Side-chain swaps in a nanobody designed against oligoendopeptidase F

The starting design was a 116-residue nanobody (VHH), modelled against a largely helical surface of oligoendopeptidase F from a Saprospiraceae bacterium. All structures and changes in binding described here were computed, and however reasonable they look, none was measured. Residues are numbered sequentially along each chain, without an antibody numbering scheme.

Target sequence: MTDKAKVYLSDLHFEHNQWLSELKFWDEEINSFTKRLEEVVERYNDNEIRAKIEHFQNRFLLNHQAINKQIKEVNKHEKILARYAEHHMSTLENTPVHDHASLRELMQVQRAMYAELKSEYYSFLTKNI

Starting nanobody: EVQLVESGGGLVQAGGSLRLFCAASGFTLSDYYVAWLRQAPGKRREWVALIRSASLIIYADSVKDRFTISRDNAKNTVSLQMNSLKPEDTAIYFCARIDLAFNFLWGQGTQVTVSS

Backbone model:
């Protein structure tokens, strides 16, 4: 059977940095998609197409808010890790480990949500723009 | 009024099964991501399962192959079938609705107790 492994501060820090890189990249993509839609919306007179564009604009705004919330949560955990480092601790107790695992699961959720939104957006562009 | 109500909790022996239900009123569940989370005594809430559609379901590693999340759109419910229950599954189980901005609407929770 597996032994319970120690949880090292450096391993959590590494994963946090990876998540921040992902989130910042998604933020840049959302901004780009939003600007593209602002440029395109003026070209269409069809109410159905304009309604679909407005629908995507709203979804991008909401997803941007979710990305920003998650960035803030990861940074809160980085502050906790910094406090452990100040006290020369290299291993962590159950609470920080559980909080990190909860963040990892939330990252999986957000990744799936964003991928679905992006796929729908590209399909919309291909079919209508 | 917009709310979620969990049911189906109770006491069960280790190795047994329970089915939890989450019923929504005032909105359509299929428009949202829906999750089950749980909170054991003295611990923070942890993710159990999430459903968007039949093709987008996520499970926590600790419950994979034992728990199954599903949605009944006609009844506007989400359920969690829990098999091969262990004492460490003892917790209050919460249903949550999640929108695209990561705003949560929580149910009141239902207690699950697994005796050895």
């Amino acid at each position: 059977m597996t032994d319970k492994a120690k949880v090292y501060l450096s391993d959590l820090h590494f994963e946090h940095n990876q998540w921040l890189s992902e989130l910042k990249f998604w933020d840049e993509e959302i901004n780009s998609f939003t600007k593209r839609l602002e440029e395109v919306v003026e070209r269409y007179n069809d109410n159905e197409i304009r309604a679909k564009i407005e629908h995507f604009q709203n979804r991008f705004l909401l997803n941007h808010q979710a990305i920003n919330k998650q960035i803030k949560e990861v940074n809160k955990h980085e502050k906790i890790l910094a406090r452990y480092a100040e006290h020369h601790m290299s291993t962590l107790e159950n609470t920080p480990v559980h909080d990190h695992a909860s963040l990892r699961e939330l990252m999986q959720v957000q990744r799936a949500m964003y991928a679905e939104l992006k796929s729908e957006y590209y399909s919309f562009l291909t079919k209508n723009i | 009024e917009v709310q979620l109500v969990e049911s189906g909790g109770g006491l069960v022996q280790a190795g047994g099964s329970l089915r939890l239900f989450c019923a929504a009123s005032g909105f359509t569940l299929s428009d949202y991501y829906v999750a089950w989370l749980r909170q054991a005594p003295g611990k923070r809430r942890e993710w159990v399962a999430l459903i968007r559609s039949a093709s987008l379901i996520i499970y926590a590693d600790s419950v994979k192959d034992r728990f199954t999340i599903s949605r009944d759109n006609a009844k506007n419910t989400v359920s969690l079938q829990m098999n091969s229950l262990k004492p460490e599954d003892t917790a209050i189980y919460f249903c949550a609705r999640i929108d695209l901005a990561f705003n949560f609407l929580w149910g009141q929770g239902t207690q699950v107790t697994v005796s050895s």

The nanobody met the target with both its loops and its framework. In CDR3, Leu100, Ala101 and Phe102 lay against a mostly nonpolar stretch that included the target's Leu62, Ala66, Leu106, Val109 and Met113, while Asn103 hydrogen-bonded to its Lys69. Tyr33 of CDR1 rested on the target's Met113 and hydrogen-bonded to its Glu116. In CDR2, Arg52 formed a salt bridge with that same glutamate, and Leu50 and Leu56 covered the target's Val109 and Ala112, respectively. Framework residues Arg44, Arg45 and Trp47 held the region from the target's His98 to Val109. Each mutant was made from, and compared with, the best design so far, here called the template.

The first mutant carried L56N in CDR2, where the leucine had rested on the target's Ala112. Computed binding went down, and the template was kept. The mutant could not be placed on the target with confidence, so its contacts were unknown. Asparagine is close to leucine in size but polar, and its amide was probably a poor partner for the methyl group of an alanine.

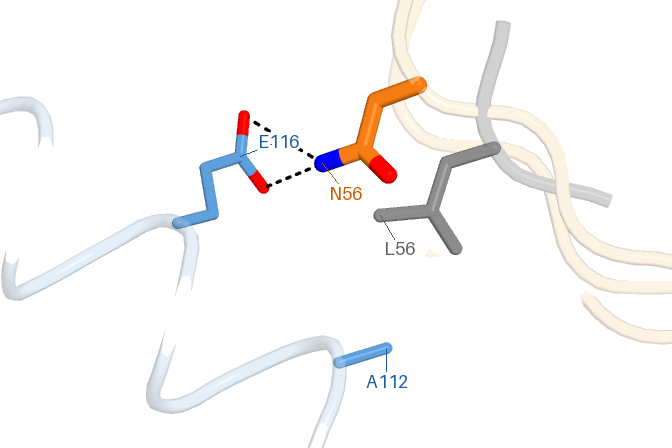
The L56N swap beside the target's Ala112 and Glu116, with the old side chain in gray, the new one in orange and target residues in blue. Here and below, any dashes link polar atoms that lie close in one sampled model; the discussion ignores those that don't recur across predictions.

Y33R and F102A were introduced together. Tyr33 had touched the target's Met113 and Glu116, and Phe102 had lain among its Ala66, Leu106, Val109, Gln110 and Met113. The pair lowered computed binding and was dropped. No reliable model of the complex emerged. Both swaps removed an aromatic ring from around Met113, and alanine would leave much of the space at 102 empty, but the loss could not be assigned to either swap alone.

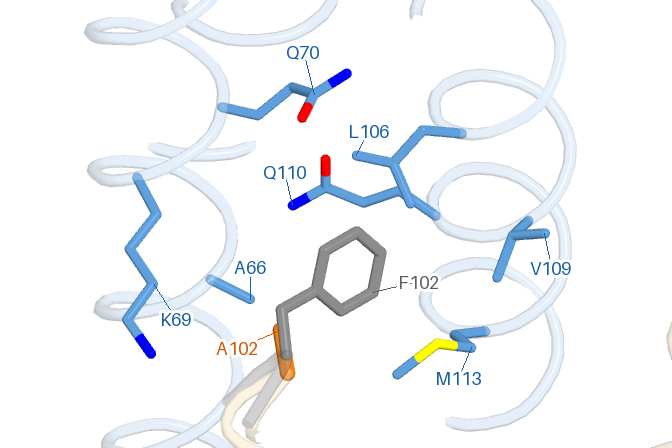
The F102A swap, with the mutant laid onto the earlier design's pose, among the target's Ala66, Lys69, Gln70, Leu106, Val109, Gln110 and Met113.

Another mutant combined A101W and N103E in CDR3. The nanobody's Ala101 had touched the target's Leu62 and hydrogen-bonded through its backbone to Lys69, which was also the partner of Asn103. Computed binding went down, leaving the template unchanged. The mutant's position on the target was uncertain. A glutamate could in principle pair with the lysine, whereas tryptophan may have been too large to sit against the helix, although the two effects were not separated.

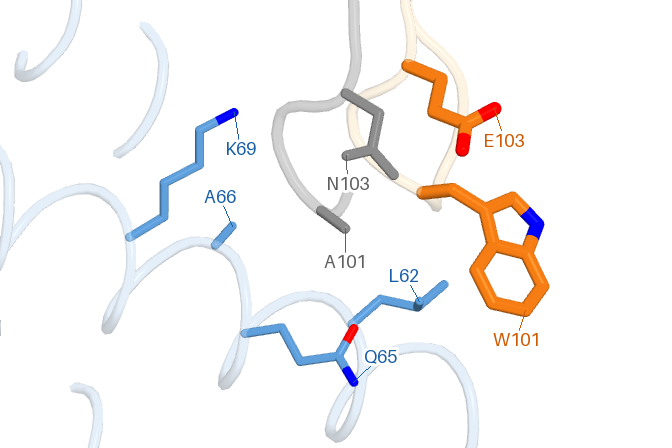
The A101W and N103E swaps near the target's Leu62, Gln65, Ala66 and Lys69.

I58W was paired with F102Y. Ile58 of CDR2 had only grazed the target's Gln108 and Ala112, while Phe102 sat in the nonpolar patch around its Leu106 and Met113. Computed binding fell, and neither swap was retained. This mutant also lacked a dependable placement. Burying a tyrosine hydroxyl without a partner would be costly, and a tryptophan at 58 could have crowded the edge of the interface. Either or both may have been responsible.

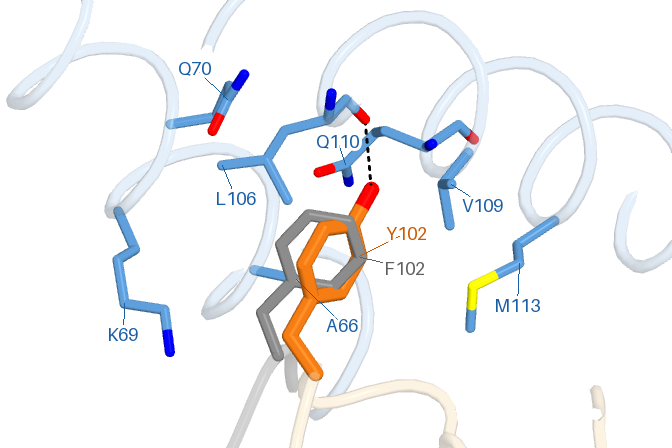
The F102Y swap with the target's Ala66, Lys69, Gln70, Leu106, Val109, Gln110 and Met113.

L56F put an aromatic ring in place of the CDR2 leucine that covered the target's Ala112. Computed binding went up, and this mutant became the template. Phe56 kept the contact with Ala112 and extended to the target's Glu116, and elsewhere the nanobody's Ile98 came to rest on Met113. Taken with the asparagine result, this suggested that position 56 suited a nonpolar side chain, which could lie along the helix and shield its surface from water.

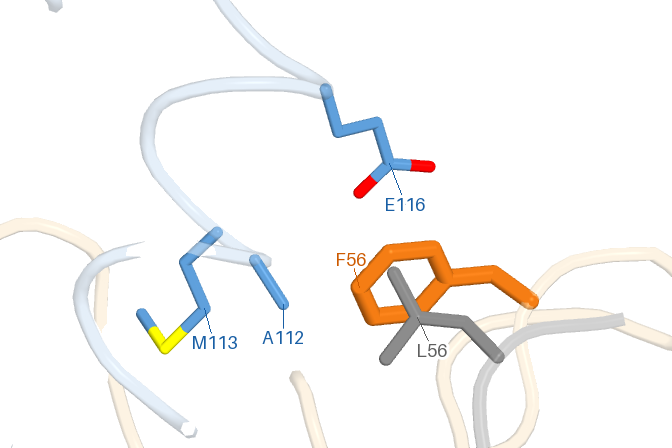
The L56F swap alongside the target's Ala112, Met113 and Glu116.

The same leucine-to-phenylalanine change was then made at another CDR2 position as L50F. Leu50 had been in contact with the target's Val109. Computed binding went down sharply, so the leucine stayed. No trustworthy arrangement of the two proteins was found. Because the nanobody's Trp47 and Phe102 already pressed on Val109, there may have been no room for a further rigid ring.

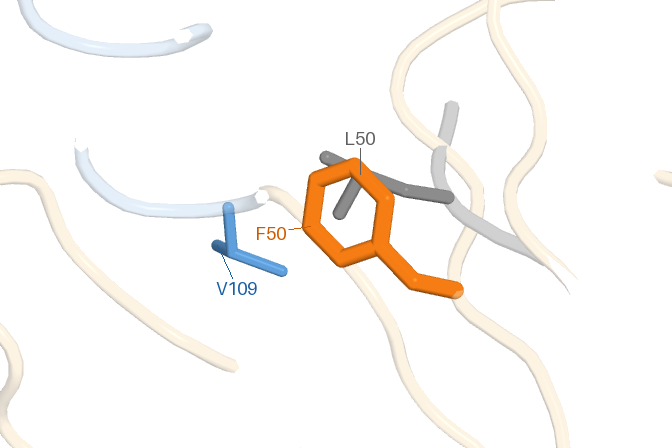
The L50F swap next to the target's Val109.

D99E lengthened an acidic CDR3 side chain by one methylene group. The nanobody's Asp99 had made only marginal contact with the target's Met113. The result was a large drop in computed binding, and the swap was discarded. The mutant had no well-defined position on the target, and the old contacts did not explain so large an effect. One possibility is that the aspartate helped to hold CDR3 in the shape that presented its next few residues to the target.

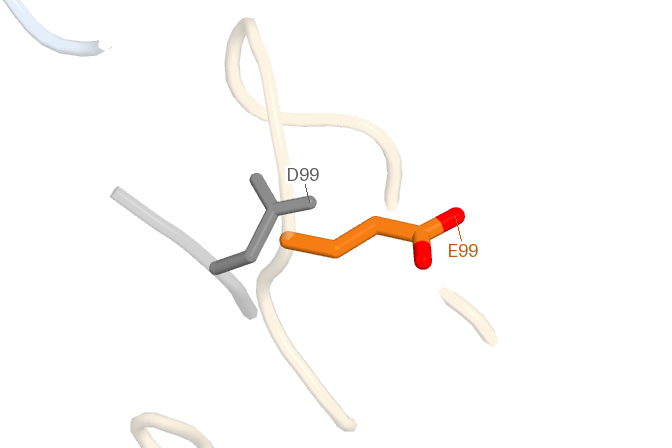
The D99E swap, with no target residue close enough to be drawn.

F102M replaced the CDR3 ring with a flexible, unbranched side chain. In this template, Phe102 touched the target's Ala66, Leu106, Val109, Gln110 and Met113, and its backbone hydrogen-bonded to Lys69. Computed binding went down, and the template stood. Met102 still reached Ala66, Val109 and Met113, but it lost Leu106, Gln110 and the hydrogen bond. Nonpolar character alone was apparently not enough, and the slender chain seemed to fill the site less well.

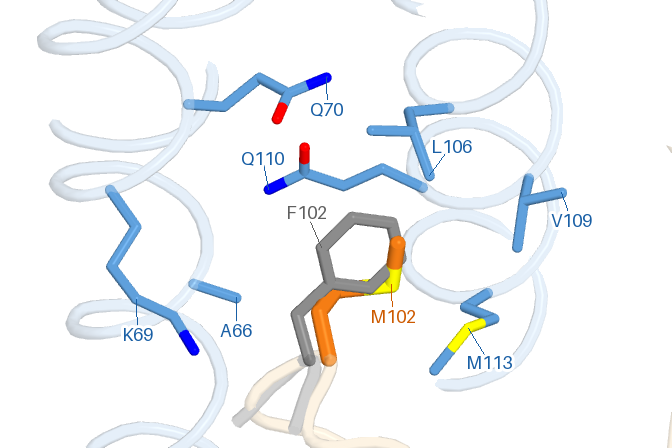
The F102M swap amid the target's Ala66, Lys69, Gln70, Leu106, Val109, Gln110 and Met113.

F102L put a branched aliphatic side chain in place of the same phenylalanine, which lay between the target's Ala66 on one helix and Leu106 to Met113 on another. Computed binding rose, and the swap was carried forward. Leu102 retained Ala66, Leu106, Gln110 and Met113 and added the target's Gln70, while giving up Val109 and the backbone bond to Lys69. Methionine had also lost that bond, so the difference between the two more likely lay in shape. Leucine's forked end appeared to span the gap between the helices better.

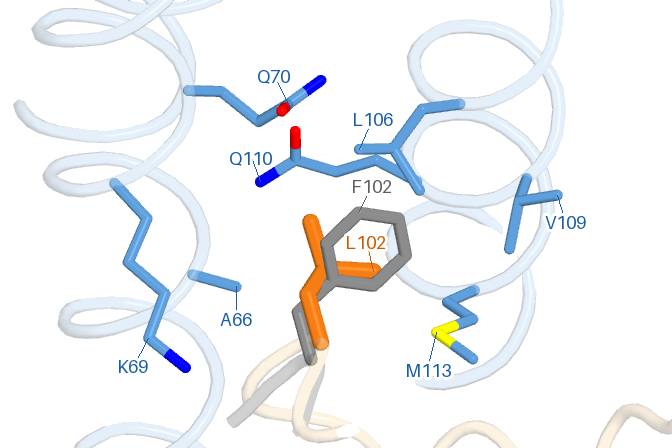
The F102L swap surrounded by the target's Ala66, Lys69, Gln70, Leu106, Val109, Gln110 and Met113.

S55G removed the side chain of a CDR2 serine that had no lasting contact with the target. Computed binding went up, making this mutant the new template. Gly55 did not engage the target either, so contacts offered no explanation. Glycine accepts backbone angles that are strained for other residues, and it may have eased the turn leading into position 56.

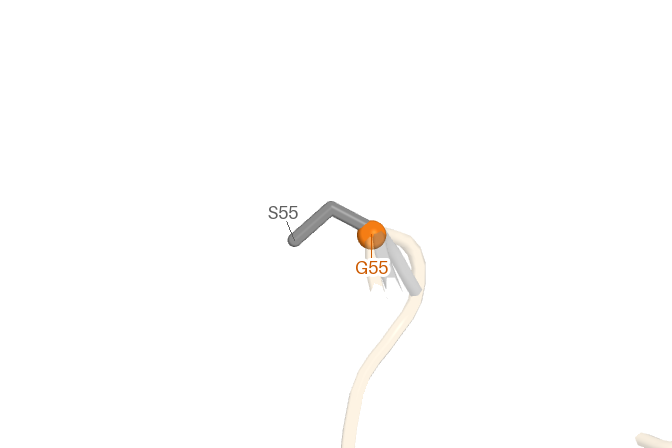
The S55G swap, with the old binder laid onto the new pose and no target residue close enough to be drawn.

In CDR1, L29F enlarged a residue that made no consistent contact with the target. Computed binding was essentially unchanged, and the template was kept. Phe29 likewise stayed out of the interface. This part of CDR1 commonly faces the nanobody's own core, where either nonpolar side chain may have served.

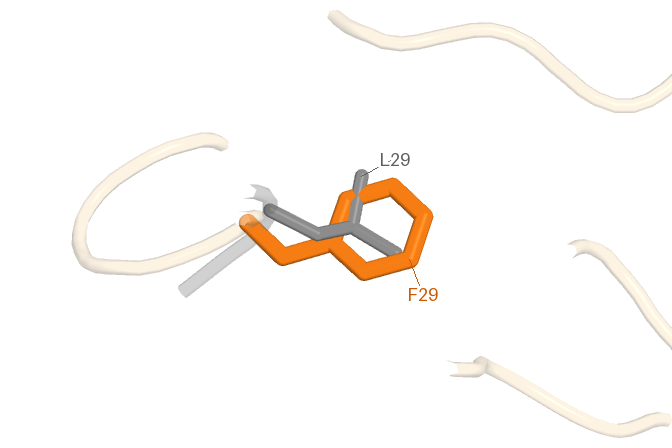
The L29F swap, with no target residue near enough to be shown.

A54I added a branched side chain in CDR2, where Ala54 had no stable contact with the target. Computed binding stayed about level, and the swap was not adopted. Ile54 also found no partner, so the extra nonpolar bulk presumably had nothing on the target to cover.

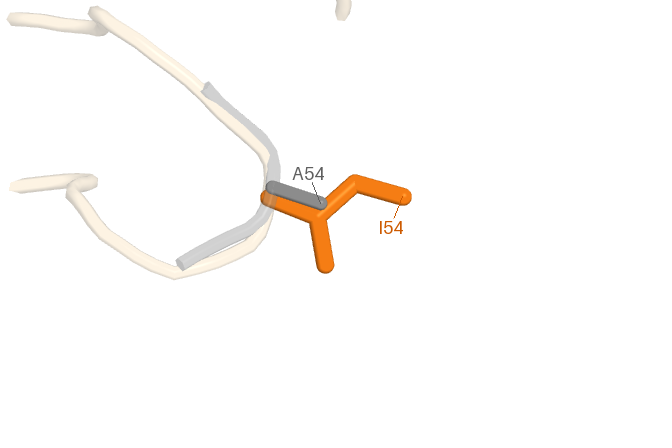
The A54I swap, with no target residue within drawing range.

R52G and F56L were made together in CDR2. Arg52, which had formed a salt bridge with the target's Glu116 at the start, by now only brushed it, and Phe56 lay on Ala112, Met113 and Glu116. Computed binding went up, and both swaps entered the template. Gly52 had no steady contact, while Leu56 covered Ala112 and Met113 and formed a backbone hydrogen bond with Glu116. Removing the long arginine may have let the loop settle closer to the helix. Neither swap was tested alone in this template, and since phenylalanine had earlier outperformed leucine at 56, the preference there may have depended on the rest of the loop.

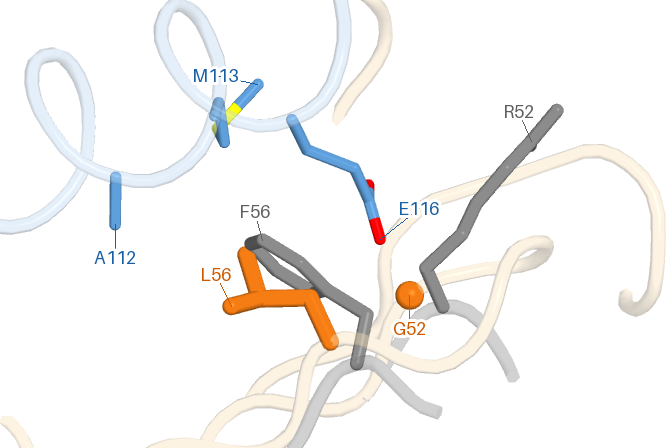
The F56L and R52G swaps with the target's Ala112, Met113 and Glu116.

L102F restored the original CDR3 ring in the setting of the altered CDR2. Leu102 had been touching the target's Ala66, Gln70, Leu106, Gln110 and Met113. Computed binding went down, so leucine was retained. Phe102 kept those contacts except the one with Gln70, and a new contact between the nanobody's Arg44 and the target's Ser102 evidently did not compensate. Leucine had thus been preferred in two backgrounds, each time reaching Gln70, which supported a better fit to the site.

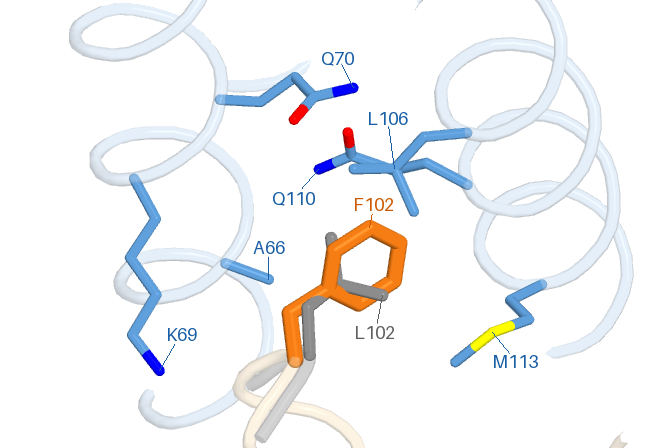
The L102F swap among the target's Ala66, Lys69, Gln70, Leu106, Gln110 and Met113.

A101Y was introduced on its own. The nanobody's Ala101 still lay against the target's Leu62, with its backbone hydrogen-bonded to Lys69. Computed binding went down steeply, and the template was left as it was. The mutant could not be positioned reliably. A large ring probably kept the loop from approaching the helix closely enough for that backbone bond, a reading that also fitted the earlier double mutant containing Trp101.

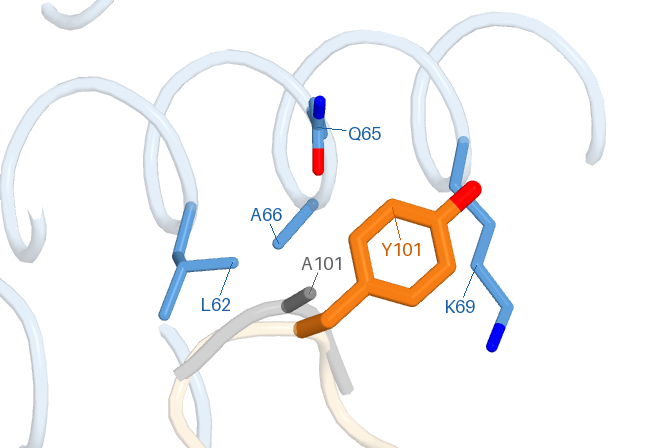
The A101Y swap facing the target's Leu62, Gln65, Ala66 and Lys69.

I58K placed a positive charge in CDR2, where Ile58 had made only slight contact with the target's Ala112. Computed binding showed no clear change, and the isoleucine stayed. Lys58 lay against the target's Gln108, while the nanobody's Leu56 lost its contact with Met113. The gain and the loss may have offset each other at this peripheral position.

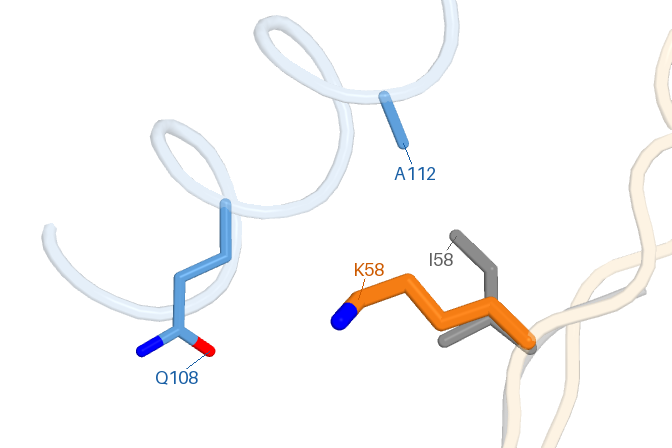
The I58K swap near the target's Gln108 and Ala112.

N103D turned an amide into a carboxylate at the CDR3 position that hydrogen-bonded to the target's Lys69. Computed binding held steady, and the swap was not taken up. Asp103 formed a salt bridge with Lys69 in place of the neutral bond. The added attraction was plausibly cancelled by the cost of stripping water from the charged groups.

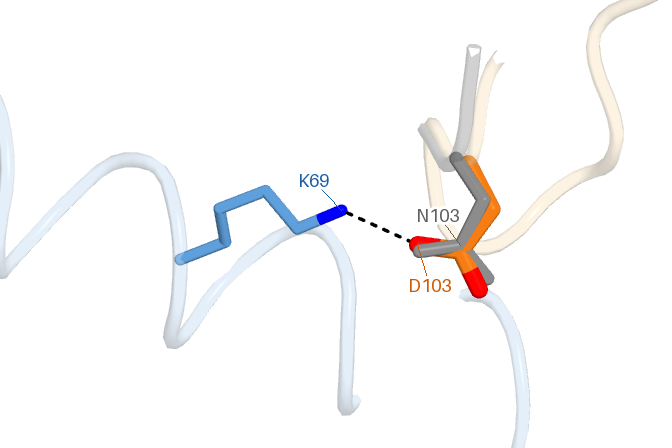
The N103D swap beside the target's Lys69.

The best design overall was the template produced by R52G and F56L. With position 56 back to leucine, it differed from the start by R52G, S55G and F102L. Its computed binding was far above that of the starting design, and its interface was predicted with confidence.

Final nanobody: EVQLVESGGGLVQAGGSLRLFCAASGFTLSDYYVAWLRQAPGKRREWVALIGSAGLIIYADSVKDRFTISRDNAKNTVSLQMNSLKPEDTAIYFCARIDLALNFLWGQGTQVTVSS

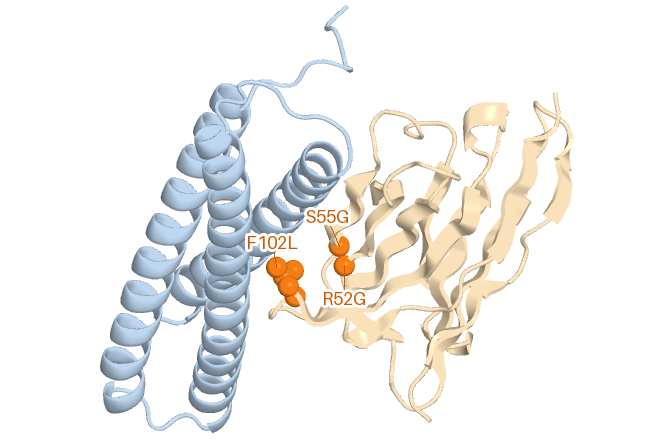
The whole final complex, with the target in pale blue, the nanobody in pale orange and the side chains that differ from the start as orange spheres.

On this target, the predictions favored a closely fitted CDR3. The nanobody's Leu100 lay on the target's Arg59 and Leu62, and a small alanine at 101 sat on Leu62 with its backbone bonded to Lys69. Position 102 did best with leucine, ahead of phenylalanine and methionine, in the site formed by the target's Ala66, Gln70, Leu106, Gln110 and Met113. Either asparagine or aspartate at 103 served Lys69, and Phe104 added cover for Leu106. In CDR2, the predictions favored a nonpolar residue at 56 over the target's Ala112 and Met113, glycine at 55 and, together with Leu56, glycine at 52.

The modelled interface also included Tyr33 on the target's Met113 and Glu116, Trp47 on its Glu105 and Val109, and a salt bridge from Arg44 to Glu105, although none of these was tested alone. The nanobody's Glu46 remained close to the like charge of Glu105. The predictions argued against large rings at nanobody positions 50 and 101, asparagine at 56 and lengthening of Asp99, and they showed no benefit from added nonpolar bulk at 29 or 54 or added charge at 58 or 103.